The target was a nitroreductase family deazaflavin-dependent oxidoreductase from Micromonosporaceae: MTATDETRQALERQRTIEITTTGRRSGQPRRTETWRYRAGGRYWLTGSPGSRDWYANVLAHPEFTLHLADQDFQARARPVTDPDERALVFGEIVLTLDWAESLESWIAGSPLVEIELLG

The starting design was a 66-residue minibinder: QSKAAVKAKLYSLFGKKLVKQLKKVFKTYGVNEDGYIEPLIEYRGVSEKEAAIMVAFLASDEDDEQ

In silico complex, binder last:
Amino acid sequence: MTATDETRQALERQRTIEITTTGRRSGQPRRTETWRYRAGGRYWLTGSPGSRDWYANVLAHPEFTLHLADQDFQARARPVTDPDERALVFGEIVLTLDWAESLESWIAGSPLVEIELLG
Amino acid sequence: QSKAAVKAKLYSLFGKKLVKQLKKVFKTYGVNEDGYIEPLIEYRGVSEKEAAIMVAFLASDEDDEQ
């Protein structure tokens, strides 16, 4: 089983994950808890509309660490700014949330990156 | 019988505003309906039959007023 296969398998099992990003100002590792989202057979990081420190960090330094099942995996954040792609991804994501109030607000204001696995 | 009840359940789960926005995404992009069935079953606990009816309604031009 390749490292990418192990990472994908772990991502399928865990919604609540931790990531370590590089602090945008400090350059220091910043570990935080977040959810991994699934849509289109791919994996995403997002949150309700608003700013997020982890998002600012990965925009400045896109490589980050996934902490899954007691293992660490390297990943790269691909930001999604295209409104059409955002609409398709968020259309699936909001089905998984019992507290999402507006698809249009998530499309307009939520951070969204795809998790790209590094081999 | 069950189609009207399943539509009502869809609106109960998501609300009128979100259902309208989801229908707009379906209409604009012609989404792959199968990709929406599993999230409904897994995260909302609906049956496969209910999910199929919900997704078919989201993909249709039918308004709720019927």

The site on the target was a largely helical surface, with hydrophobic A87, L88, L95 and L103 lying among acidic D84, E92, D98 and E104. The binder approached it with F14 from helix 1, with L18, Q21, L22 and V25 from helix 2, and with Y29 from the following loop. Helix 3 covered target E92 and L95 and reached R38 on a target strand. All structures here were computed, and every statement about binding came from a prediction, with nothing measured.

The first candidate combined Q21->Y, Y36->H and R44->V. Binder Q21 had hydrogen-bonded to target S102 and the backbone of L103 and E104, Y36 had rested against target G91, E92 and L95, and R44 had bonded to the target backbone at L95 and L97. The combination was a large predicted loss for binding. No reliable bound arrangement emerged, and the blame could not be assigned to any one mutation.

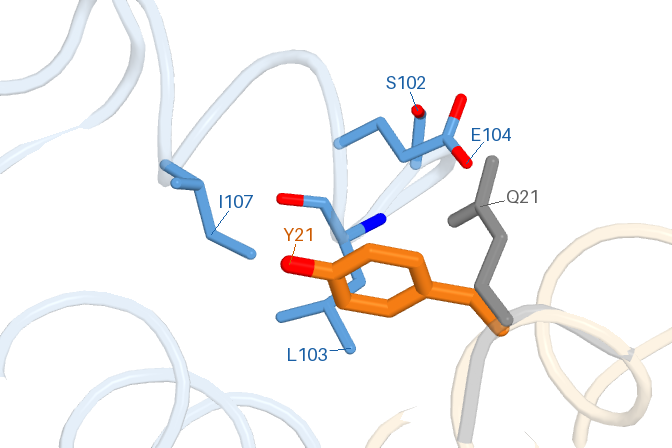
Q21->Y laid onto the earlier design's pose, with the old side chain gray, the new one orange, and target S102, L103, E104 and I107 blue. Each close-up shows one of several predicted models, with close polar atoms joined by dashes; the text goes by what most predictions agree on, which may be fewer bonds.

Next came F14->V, Q21->H and Y29->I. Besides the glutamine's bonds, these involved F14's contact with target L95 and Y29's with target D84, A87 and L88. According to the prediction, they probably impaired binding severely. The binder could not be placed with confidence, perhaps because it had lost both aromatic surface and polar pairing.

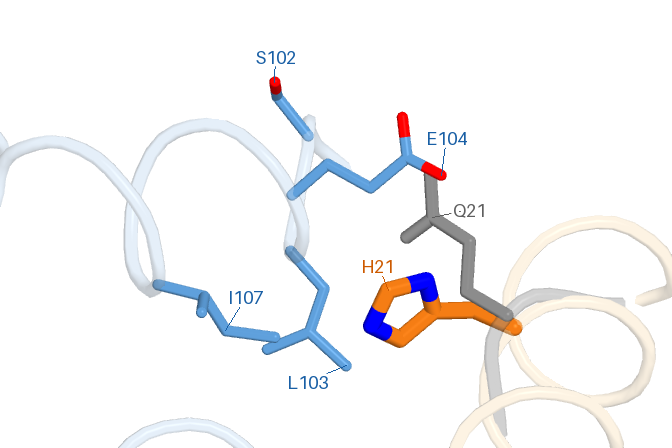
Q21->H beside target S102, L103, E104 and I107.

Y36->M alone replaced the helix 3 ring lying over target G91, E92 and L95. The computed verdict was strongly detrimental. No dependable complex was found, which suggested that flexible methionine could not stand in for the flat, hydroxyl-bearing tyrosine.

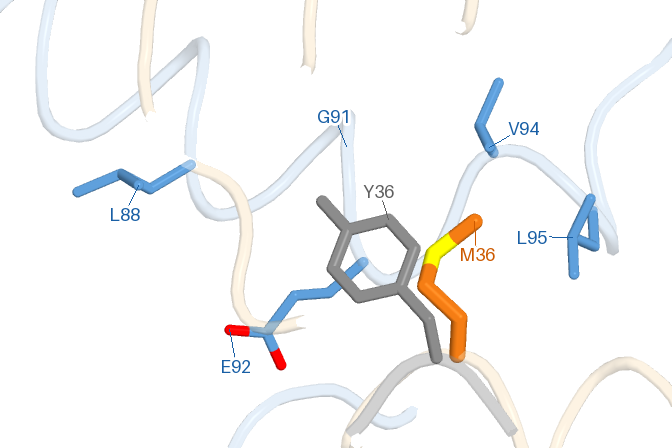
Y36->M beside target L88, G91, E92 and L95.

Q21->Y was then paired with Y29->E, changing the hydrogen-bond partners of target S102 and D84. The pair was a heavy loss for modelled binding. The binder's position became uncertain. Glutamate might have been repelled by target D84, although its effect could not be separated from that of the tyrosine.

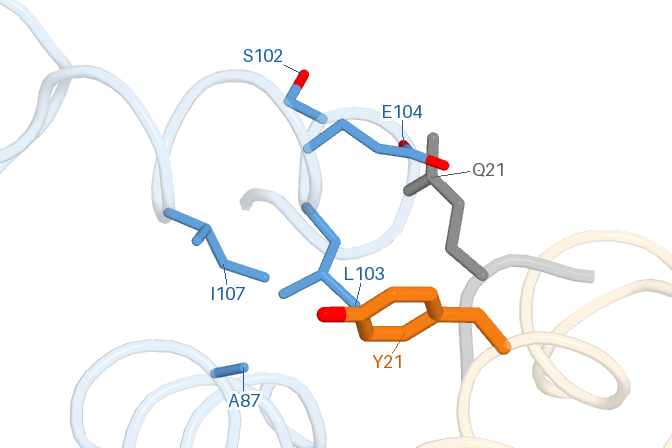
Q21->Y near target A87, S102, L103 and E104.

Q21->L exchanged the amide bonded to target S102, L103 and E104 for a hydrocarbon of similar size. In the model, this probably weakened binding greatly, and it left no trustworthy arrangement to inspect. A leucine side chain cannot form hydrogen bonds, so filling the space was apparently not enough here.

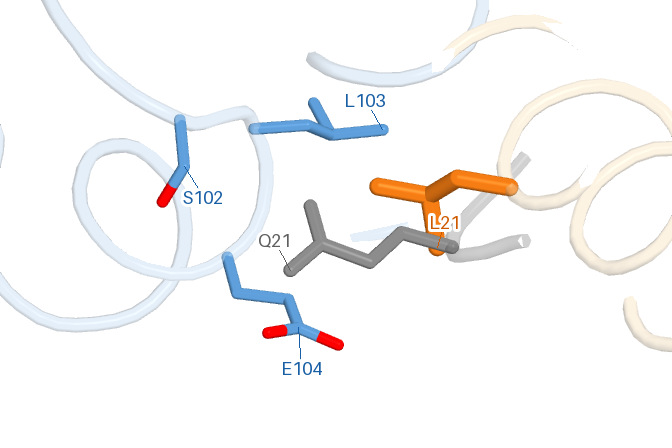
Q21->L beside target S102, L103 and E104.

Y29->H altered the loop residue that hydrogen-bonded to target D84 and leaned on A87 and L88. The predicted verdict was beneficial, and this candidate replaced the starting design as the current lead. Histidine kept the same contacts. Elsewhere, binder V31 gained target L88, binder L40 gained target L95, and binder L22 moved from target L95 to L103, while Q21 lost its bond to target E104 and R44 its contact with target D98. The smaller ring may have let its neighbours settle closer while still pairing with the aspartate.

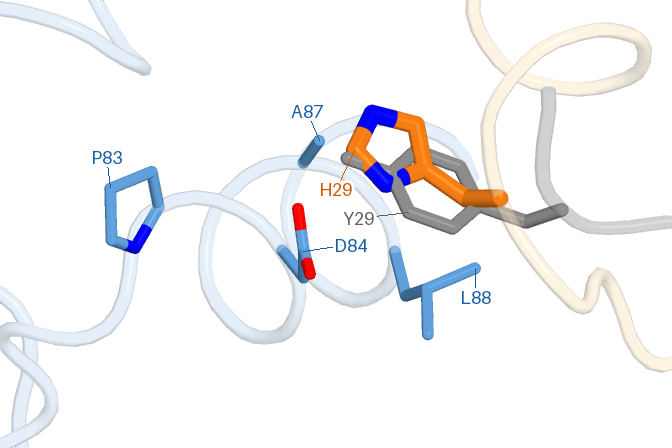
Y29->H beside target P83, D84, A87 and L88.

On that background, Y36->F removed the hydroxyl from the ring touching target G91, E92 and L95. It was a large loss for predicted binding. Phenylalanine retained those neighbours, and binder P39 added a contact with target E92, so the contacts did not explain the drop.

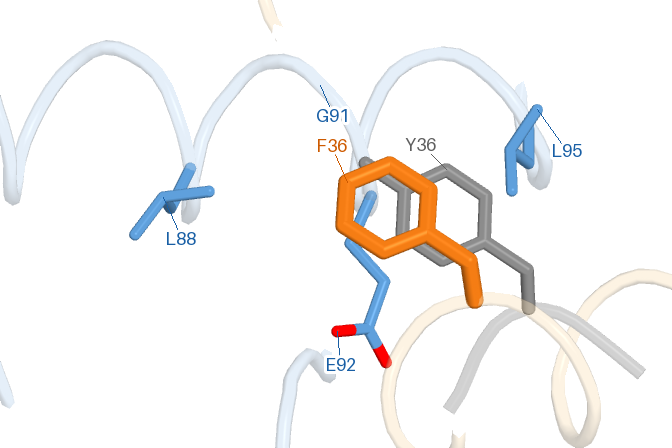
Y36->F beside target L88, G91, E92 and L95.

G35->S, P39->A and R44->K came together in helix 3. G35 had grazed target E92, P39 had touched target L95, and R44 had bonded to the target backbone at L95 and L97. The set probably improved binding, by the computed ranking, and all three mutations entered the current lead. S35 only brushed target G40 and E92, A39 stayed against target L95, and K44 kept the bond to target L97. Replacing glycine and proline could have steadied the helix, but no mutation was tested separately.

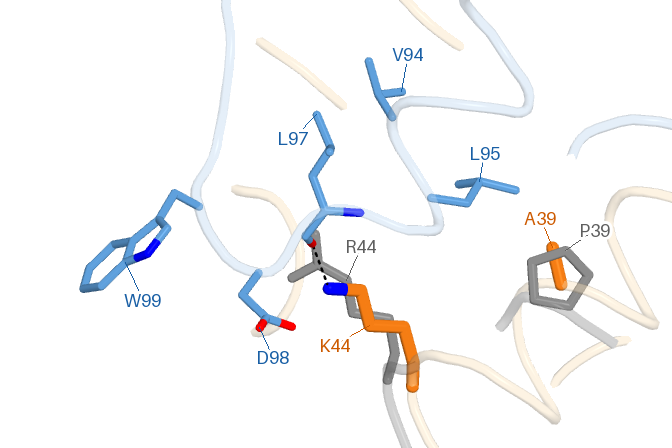
R44->K and P39->A near target V94, L95, L97, D98 and W99.

Y36->F was applied to this current lead, in which the tyrosine also hydrogen-bonded to the backbone of target G91. The modelled verdict was severely detrimental. F36 stayed against target E92 and L95 but lost G91 altogether, and other helix 3 contacts shifted. Both phenylalanine results implicated the hydroxyl, though this particular bond could not be the whole reason, since the earlier lead had lacked it.

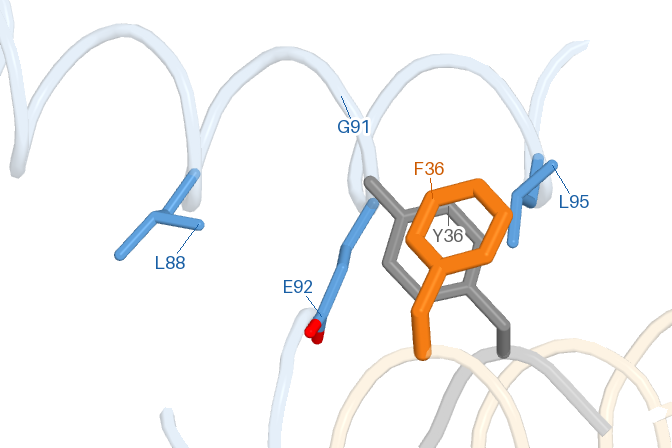
Y36->F among target L88, G91, E92 and L95.

V25->A trimmed a helix 2 residue that only skimmed target A87 and L103. It was a loss for computed binding. Alanine remained marginally in reach of target L103, and binder H29 lost target L88, although Q21 and Y36 picked up hydrogen bonds. The valine's bulk may have supported the packing around it.

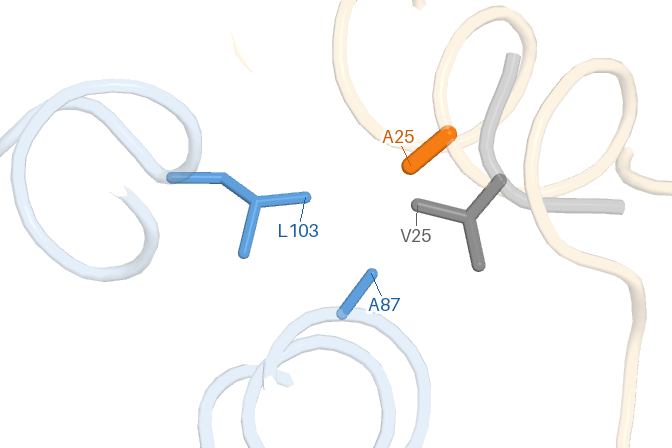
V25->A beside target A87 and L103.

L18->S put a small polar group where helix 2 had met target V94 and L103. The prediction was that it probably impaired binding sharply. Serine made no lasting contact with the target, and new contacts from binder V25, Y43 and K44 did not compensate. The likely cost was lost hydrophobic burial.

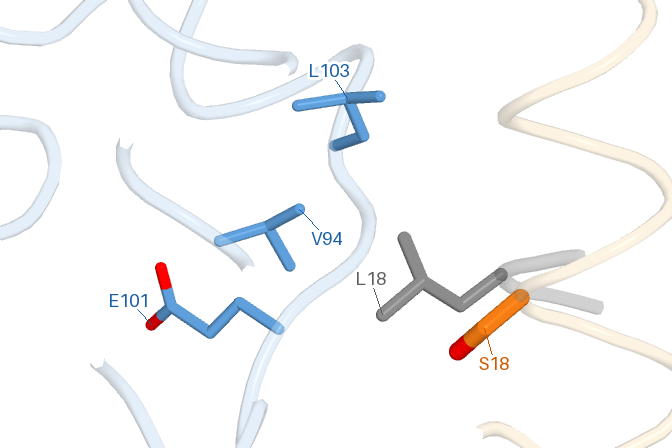
L18->S near target V94, E101 and L103.

Another candidate carried L22->R, E42->K and K44->E. L22 had sat against target G91 and L103, E42 had formed a salt bridge with target R38, and K44 had bonded to the backbone of target L97. The predicted verdict was highly detrimental, with no convincing complex. Each mutation was a plausible cause: arginine brought charge into a nonpolar patch, lysine faced a like charge, and glutamate could not donate a hydrogen bond.

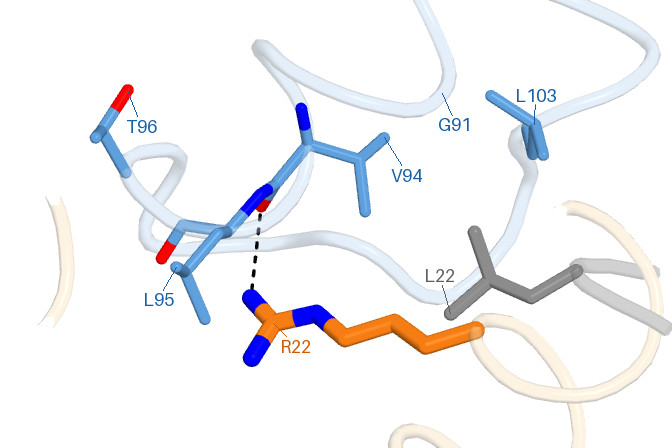
L22->R near target G91, V94, L95 and L103.

L40->R changed a helix 3 leucine resting on target L95. It was a major loss for expected binding, and the binder no longer had a well-defined position. A long, charged side chain presumably fitted poorly among the nonpolar groups surrounding that target leucine.

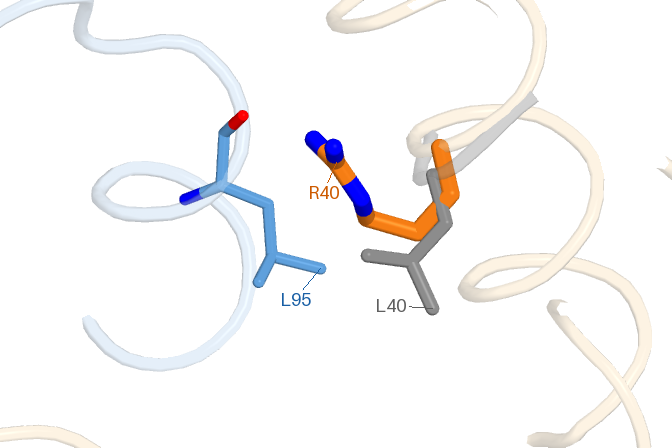
L40->R laid onto the earlier design's pose, beside target L95.

K3->E and Q21->I paired a helix 1 position that had no stable target contact with the glutamine bonded to the target backbone at L103 and E104. As modelled, they probably reduced binding greatly. E3 stayed out of contact, while I21 touched the same target residues without hydrogen-bonding to them. Given the earlier leucine result, the missing amide was the likelier cause, though K3->E could have contributed.

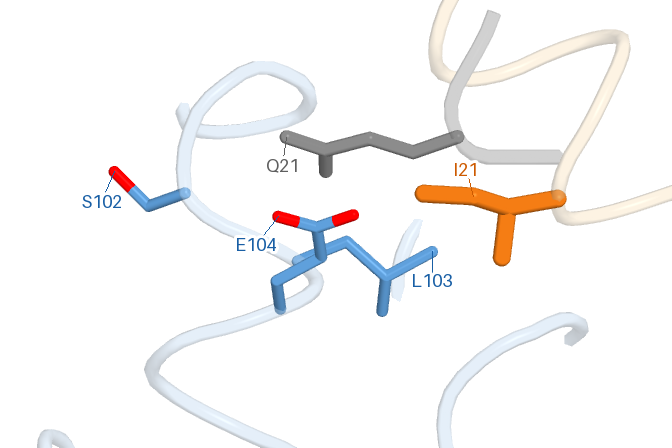
Q21->I beside target S102, L103 and E104.

F14->W and L22->Y enlarged the helix 1 residue touching target L95 and the helix 2 residue touching target G91 and L103. The computed verdict was beneficial, and both joined the current lead. W14 stayed on target L95. Y22 lay against target G91, L95 and L103 and hydrogen-bonded to the backbone of G91 and L95, while binder Q21 regained its bond to target S102. Tyrosine seemed to suit a nonpolar patch with accessible backbone groups, but the credit belonged to the pair.

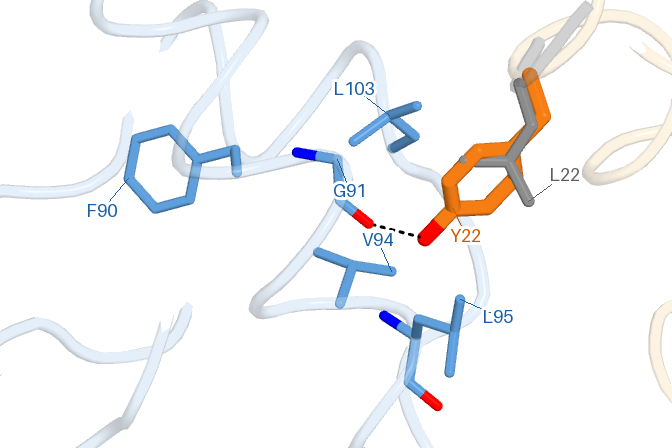
L22->Y among target F90, G91, V94, L95 and L103.

Y22->S, S35->R and K44->G replaced that tyrosine, a serine at the fringe of target E92, and a lysine that now bonded to the target backbone at L95 and L97 and formed a salt bridge with D98. Together they were a large predicted loss for binding. No credible arrangement remained, possibly because serine and glycine were too short to reach the former partners.

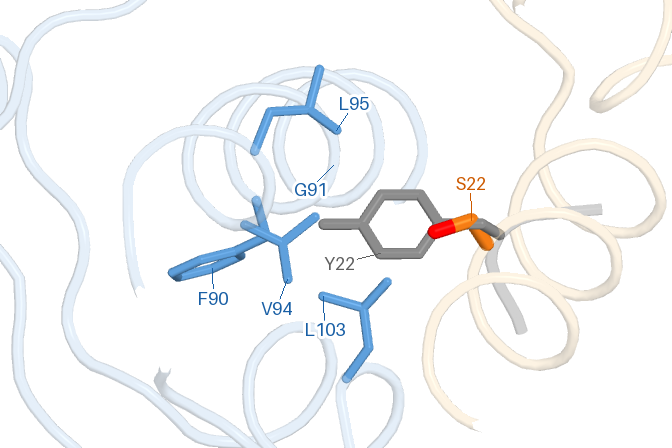
Y22->S near target F90, G91, V94, L95 and L103.

Q21->V, V25->Y and H29->N altered, respectively, the bonds to target S102, L103 and E104, a contact with target L103, and the ring paired with target D84. The calculation indicated that they probably damaged binding badly. The complex could not be modelled reliably; lost hydrogen bonds and crowding by the new tyrosine were both possible reasons.

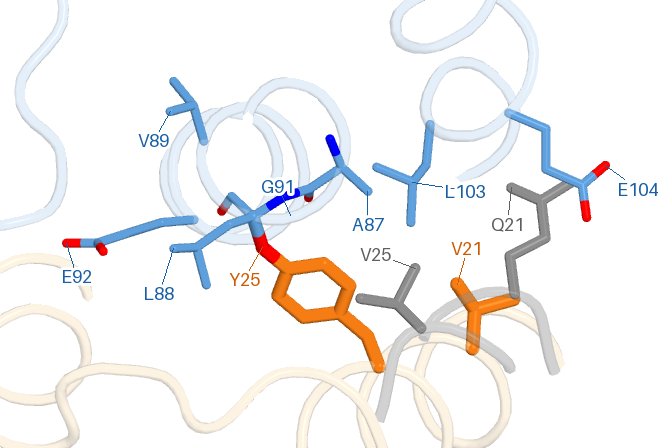
V25->Y and Q21->V near target A87, L88, G91, L103 and E104.

The best design carried F14->W, L22->Y, Y29->H, G35->S, P39->A and R44->K. Its interface was modelled confidently, and it was predicted to bind far better than the start.

Its sequence was: QSKAAVKAKLYSLWGKKLVKQYKKVFKTHGVNEDSYIEALIEYKGVSEKEAAIMVAFLASDEDDEQ

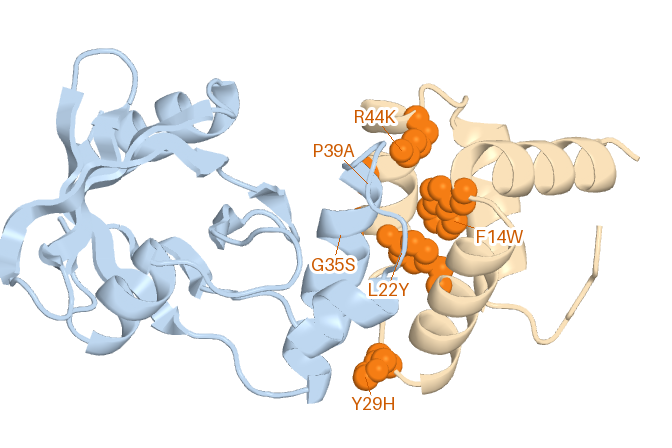
The final complex, with the target pale blue, the binder pale orange and the side chains that differ from the start as orange spheres.

The predictions favored a binder that covered target L95 and L103 with nonpolar surface and hydrogen-bonded to the nearby backbone. Binder W14, Y36, A39 and L40 surrounded the first leucine, L18 and V25 met the second, and Y22 spanned both. The clearest preferences were for glutamine at 21 and tyrosine, with its hydroxyl, at 36. At the edges, the models preferred histidine to tyrosine at 29, facing target D84, and the best design placed binder K24 by target E104, binder K44 by target D98, and binder E42 and Y43 by target R38. Support for W14, Y22, S35, A39 and K44 came only from combinations, and no salt bridge was tested alone. The predictions argued against shrinking binder L18 or V25, putting arginine at 40, or replacing Q21 or Y36 with side chains that offered packing without their polar groups.